User: What chemical problem does this site on the FeoA domain protein from the Terrabacteria group pose for an antibody?

Advisor: It mixes exposed methionines, which offer greasy surface, with small polar residues and charges of both signs. A binder has to cover the nonpolar parts without leaving charged or hydrogen-bonding groups stranded. All structures and outcomes here are computed, and none has been measured.

User: The target sequence is: MPLSMVSEGSEVEVARITGKTETRKHLENLGFVQGAKVKVLSEVNGDLIVVVKGVRVAIGKDMANKIMI

The starting Fv is: VH: EVQLVESGPALVKPTQTLTLTCSFSGFSLSDDDLIVSWIRQPPGKALEWLALILEHGGDEYITYSSSLKTRLTISKDTSKSQVVLTMTNMDPVDTATYYCARLLHNVSRGSVTIDLWGRGTLVTVSS VL: QPVLTQPPSASGTPGQRVTISCSGSSSNSGGNRASWYQQVPGTAPKLLIYGNNYRPSGVPDRFSGSKSATSASLAISGLQSEDEADYYCAAQDSSRNLAWVFGGGTKLTVL

How do they meet?

Advisor: Numbering runs sequentially along each chain, with HC and LC marking the antibody's heavy and light chains. Loops from both gather around target M1 and M5, flanked by salt bridges to target R16 and E43. Each design is compared with the baseline, the best so far.

User: What do HC D33→E and HC D59→F do? D33 in CDR-H1 rests against target M5, and D59 in CDR-H2 pairs with target R16.

Advisor: Predicted binding is essentially unchanged, so the baseline stays. HC E33 only grazes M5, while HC F59 lies against target A15, R16 and M68. The ring's added surface may offset the lost salt bridge.

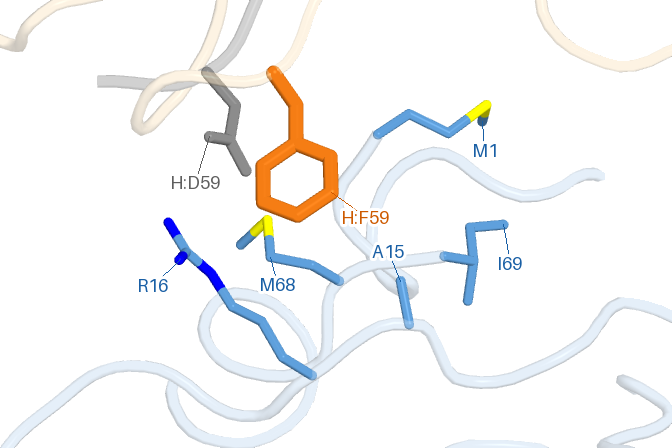
HC D59→F near target A15, R16 and M68, with the old side chain gray, the new one orange and target residues blue. Dashes in these pictures mark polar contacts in a single prediction; the text counts only contacts that most of the models share.

User: How about HC D31→Y, HC D59→N and LC R33→S? D31 has no steady contact, while D59 and R33 pair with target R16 and E43.

Advisor: This design ranks far lower, and its placement on the target is uncertain. Giving up both flanking salt bridges for small polar groups is a plausible cause.

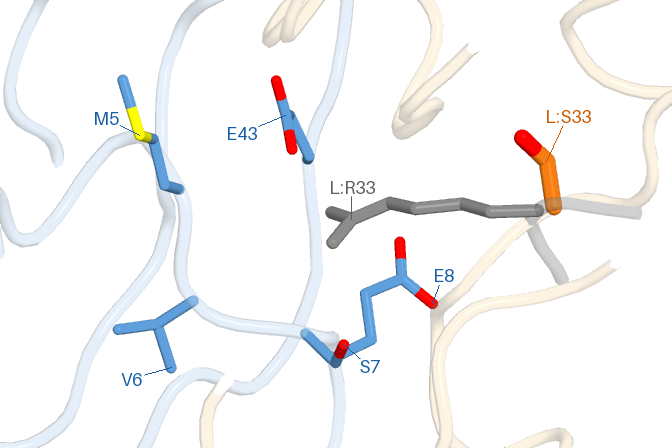
LC R33→S, overlaid on the baseline pose, near target E8 and E43.

User: Take HC H56→Y, HC H105→F and LC R33→K. H56 touches target P2 and M68, H105 in CDR-H3 touches target S4 and M5, and R33 pairs with target E43.

Advisor: Predicted affinity falls. No reliable binding geometry emerges, so the contacts cannot say which mutation or combination is responsible.

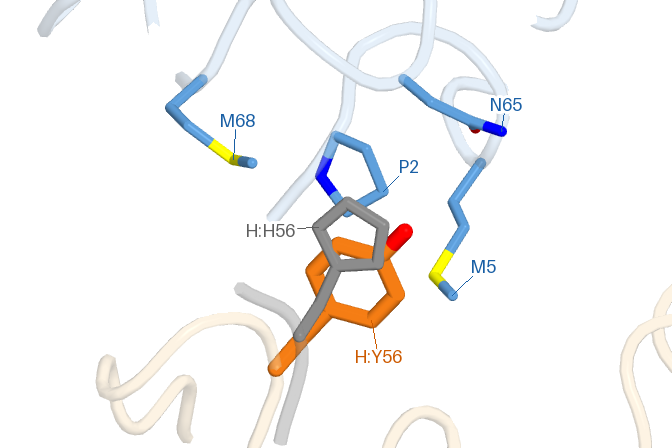
HC H56→Y near target P2, M5 and M68.

User: What about HC Y61→K, LC N32→L and LC N97→D? Y61 covers target M1 and N32 has no steady partner. N97 in CDR-L3 touches target M1 and V6 and hydrogen-bonds to the S7 backbone.

Advisor: The set is predicted to be harmful, and the pose is doubtful. Placing charges beside the greasy M1 and V6 may cost more in lost hydration than it returns.

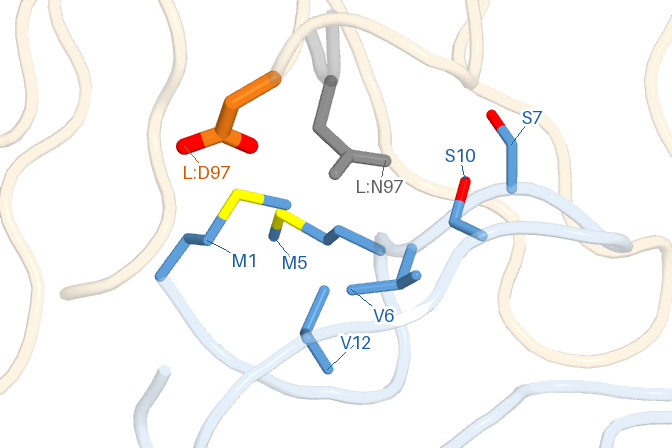
LC N97→D, overlaid on the baseline pose, near target M1, V6 and S7.

User: And HC G110→M with LC R33→K? G110 in CDR-H3 just brushes target E43, which is R33's salt-bridge partner.

Advisor: Predicted binding is improved, and both mutations enter the baseline. HC M110 reaches target E43, L48 and K61, LC K33 keeps the salt bridge, and HC H105 gains a hydrogen bond to target S4. The flexible methionine probably fills space that glycine leaves empty, though its effect is not isolated.

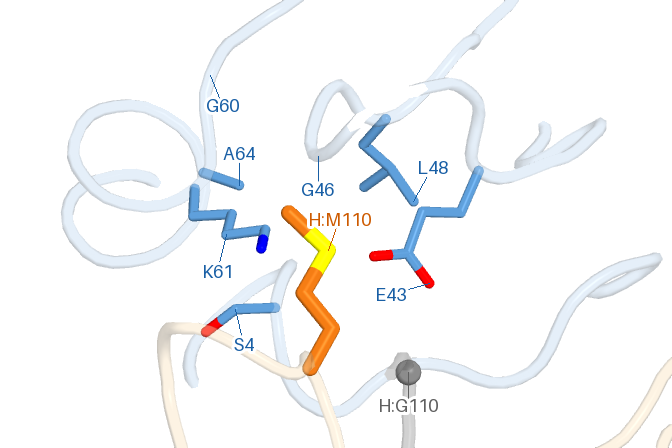
HC G110→M near target E43, L48 and K61.

User: What happens with HC Y61→F and LC N97→E? Both original residues touch target M1, and N97 also meets target V6 and now hydrogen-bonds to S10 as well as the S7 backbone.

Advisor: The design ranks lower, with no dependable pose. As with aspartate, an acid at LC 97 may sit poorly near target E8 and E11. However, both designs also remove the HC Y61 hydroxyl.

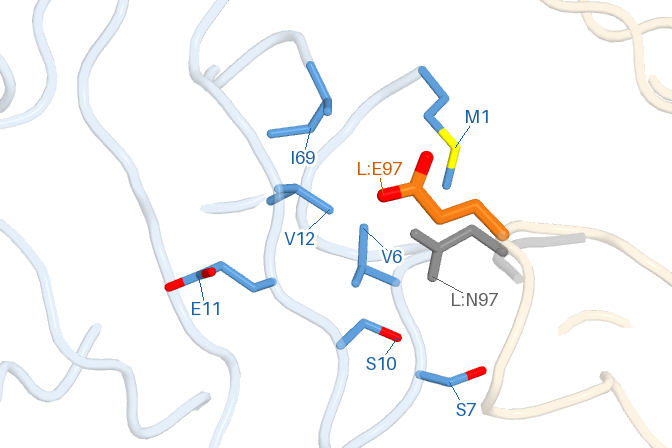
LC N97→E near target V6, S7, S10 and E11.

User: Consider LC G31→M and LC L98→Y. G31 skims target E8, and L98 sits against target M1 and M5.

Advisor: Predicted affinity falls sharply, and the complex is poorly defined. Tyrosine may crowd the methionines, or CDR-L1 may need the backbone freedom of glycine.

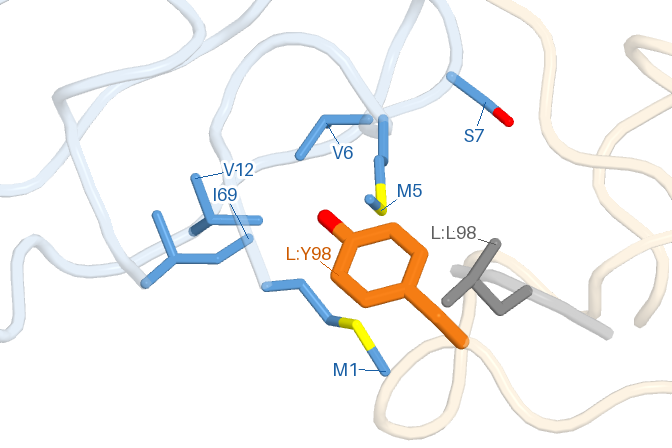
LC L98→Y near target M1, M5 and V6.

User: Suppose we combine HC H56→Y, HC V107→P and LC N97→R. H56 contacts target P2 and M68, V107 contacts target K61 and N65, and N97 lies along target M1, V6, S7 and S10.

Advisor: This ranks higher, and the baseline takes all three. HC Y56 adds target M5 to its contacts, and the HC P107 backbone hydrogen-bonds to target N65. LC R97 loses the hydrogen bonds but stays against M1 and V6, while LC Q92 gains one to the M5 backbone.

Proline may steady CDR-H3, and arginine's long stem and positive tip may suit a greasy patch bordered by acids. H56→Y also appears in an earlier, lower-ranked design, so context matters.

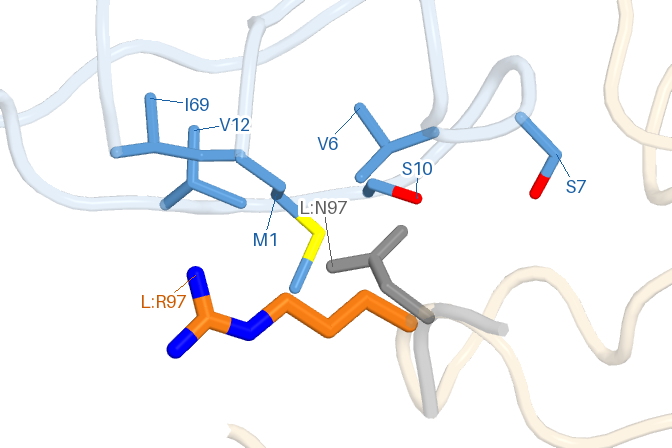
LC N97→R near target M1, V6, V12 and I69.

User: Where do HC D59→Y and HC V112→I lead? D59 pairs with target R16, and V112 touches target M5.

Advisor: Predicted binding is greatly reduced, and the antibody has no clear placement. Since phenylalanine at HC 59 appears tolerated earlier, the lost salt bridge may not be the whole explanation. Isoleucine could crowd M5.

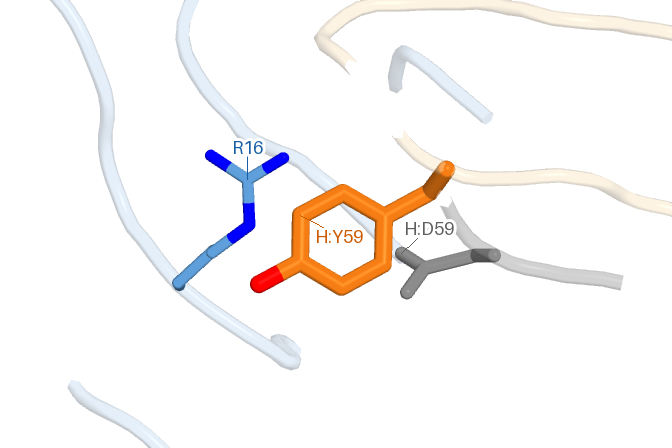
HC D59→Y near target R16.

User: How do HC Y56→L, HC S111→Y and LC S29→R fare? Y56 spans target P2, M5 and M68, S111 grazes target S4, and S29 has no steady contact.

Advisor: They rank far below the baseline, without a trustworthy pose. Leucine lacks the flat face shared by histidine and tyrosine, and a ring at HC 111 may not fit, but both explanations are tentative.

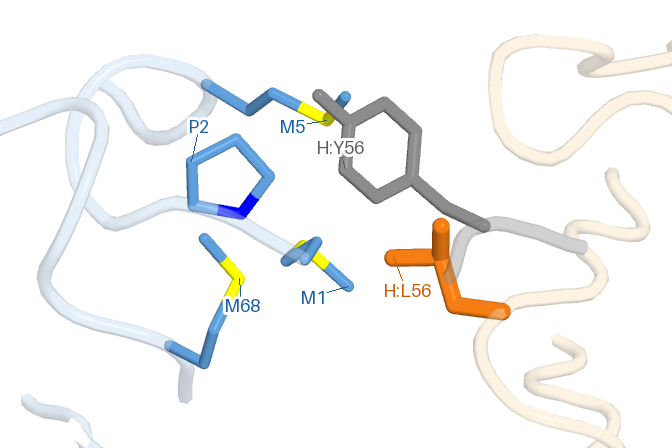
HC Y56→L, overlaid on the baseline pose, near target P2, M5 and M68.

User: What of HC L54→F and LC Q92→N? L54 touches target M1 and M5. Q92 lies against target S7 and hydrogen-bonds to the backbone of M5 and S7.

Advisor: The pair is predicted to be very harmful. HC F54 still meets both methionines, but LC N92 loses steady contact, and HC I35 and V112 come away from M5. Despite some new contacts elsewhere, the shorter amide seems unable to reach, and the ring may push its neighbors off M5.

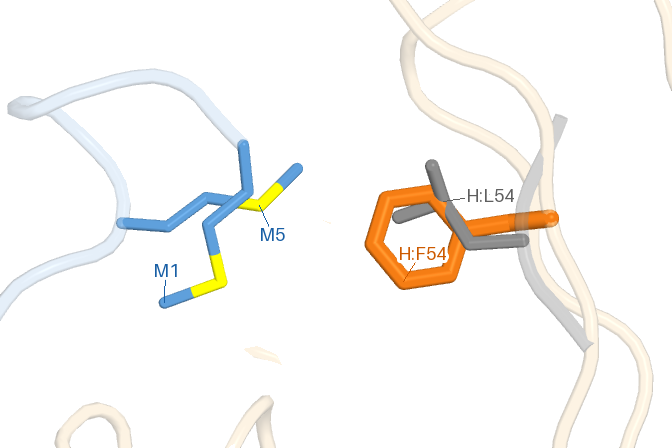
HC L54→F near target M1 and M5, with the baseline binder overlaid on the new pose.

User: And HC D59→Q with LC Q92→W? These replace the partner of target R16 and the amide that binds the backbone of target M5 and S7.

Advisor: Predicted affinity drops steeply, and the geometry is unresolved. Glutamine cannot form the salt bridge, and bulky tryptophan is unlikely to reproduce the backbone hydrogen bonds.

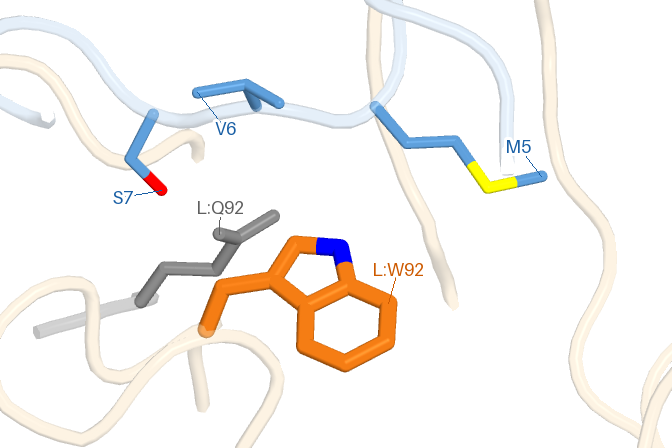
LC Q92→W near target M5, V6 and S7.

User: What comes of HC I35→W and LC S29→Y? I35 in CDR-H1 touches target M5, while S29 has no steady partner.

Advisor: The design ranks much lower and settles into no convincing pose. Tryptophan may overfill the space around M5, although LC 29 also changes in another design that does badly.

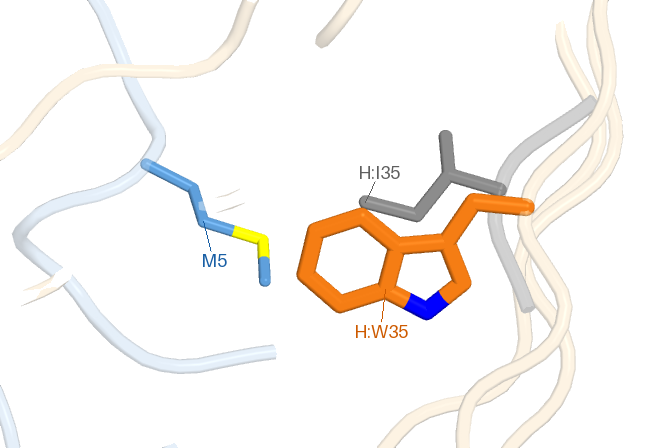
HC I35→W, overlaid on the baseline pose, near target M5.

User: Take HC G57→D, HC H105→F and HC S108→D. The G57 backbone hydrogen-bonds to target R16, H105 hydrogen-bonds to target S4 and touches M5, and S108 grazes target K61.

Advisor: Predicted affinity rises greatly, making this the baseline. HC D57 keeps the backbone bond and adds a salt bridge to R16, and HC D108 pairs with K61. HC F105 covers target P2, S4 and M5, though HC I35 loses touch with M5. Matching charges at the rim and a greasier center probably both help, but their shares are unknown.

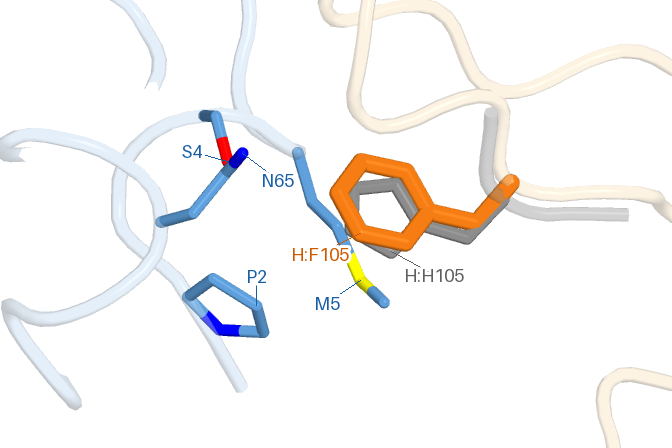
HC H105→F near target P2, S4 and M5.

User: What about HC V112→F and LC G31→S? V112 meets target M5, and G31 now has no steady contact.

Advisor: Predicted binding is strongly reduced. HC F112 still touches M5, and LC S31 brushes target E8. But HC L54 loses M5, HC F105 loses target P2, and HC P107 loses its bond to target N65, suggesting that the ring wedges the interface apart.

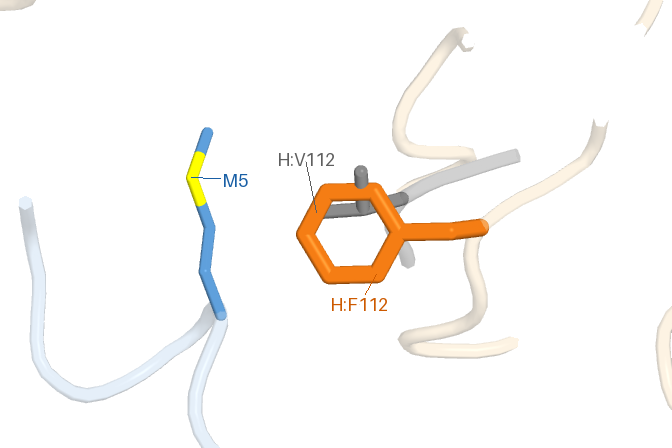
HC V112→F near target M5.

User: And LC G31→S with LC R96→N, where neither original residue holds a steady contact?

Advisor: This ranks far lower. LC S31 skims target E8, LC N96 finds no partner, and HC Y61 gains contact with target I69 as LC R97 loses it. The contacts do not explain so large a drop. Loop shape or the lost positive charge might.

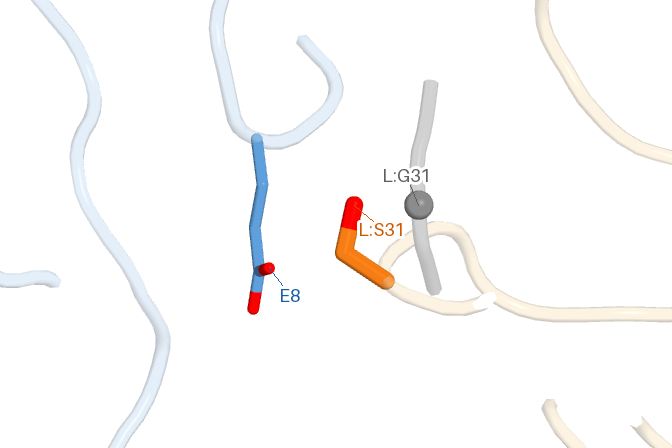
LC G31→S near target E8.

User: How about HC V112→F, LC G31→S and LC S95→K? Of the original residues, only V112 steadily touches the target, at M5.

Advisor: These are predicted to be very harmful. HC F112 stays on M5, LC S31 grazes target E8, and LC K95 finds no partner. The HC F105 contact with target P2 and the HC P107 bond to target N65 disappear again, as does the LC Q92 bond to the M5 backbone. Crowding remains plausible, but G31→S recurs across these poor designs and could matter as much.

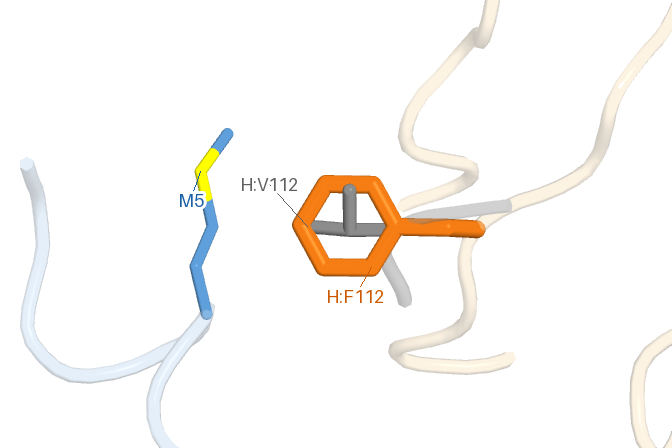
HC V112→F near target M5.

User: Which design ranks highest overall?

Advisor: The one carrying HC H56→Y, G57→D, H105→F, V107→P, S108→D and G110→M, with LC R33→K and N97→R. It ranks far above the start, and its interface is confidently predicted.

Its sequence is: VH: EVQLVESGPALVKPTQTLTLTCSFSGFSLSDDDLIVSWIRQPPGKALEWLALILEYDGDEYITYSSSLKTRLTISKDTSKSQVVLTMTNMDPVDTATYYCARLLFNPDRMSVTIDLWGRGTLVTVSS VL: QPVLTQPPSASGTPGQRVTISCSGSSSNSGGNKASWYQQVPGTAPKLLIYGNNYRPSGVPDRFSGSKSATSASLAISGLQSEDEADYYCAAQDSSRRLAWVFGGGTKLTVL

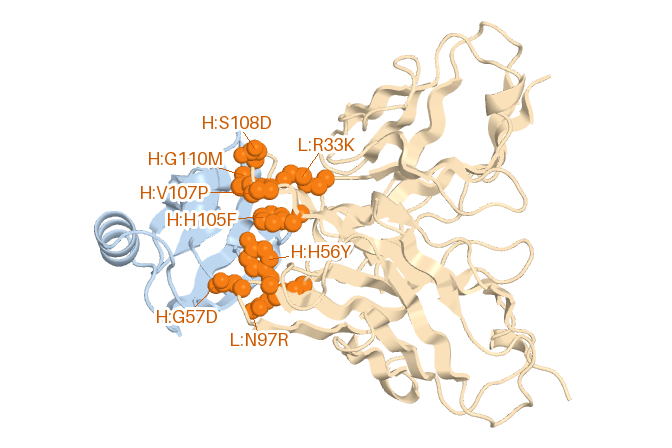
The final complex, with the target pale blue, the binder pale orange and side chains that differ from the start as orange spheres.

User: So what does this target want from a binder?

Advisor: The predictions favor a close-fitting nonpolar center. Target M1, P2 and M5 are covered by rings at HC 56, 61 and 105 and modest aliphatic side chains at HC L54, HC V112 and LC L98. HC M110 extends the coverage to target L48, and LC R97 lays its long side chain across target M1, V6, V12 and I69.

At the rim, they favor complementary charges: aspartates at HC 57 and 59 for target R16, another at HC 108 for target K61, and lysine at LC 33 for target E43. LC Q92 supplies an amide long enough to reach the target backbone, and the HC P107 backbone meets target N65.

They disfavor extra bulk at HC 35, 54 and 112 or LC 98, acids at LC 97, and replacing LC Q92 or LC G31. Because every design changes several residues together, these preferences are inferences from combinations.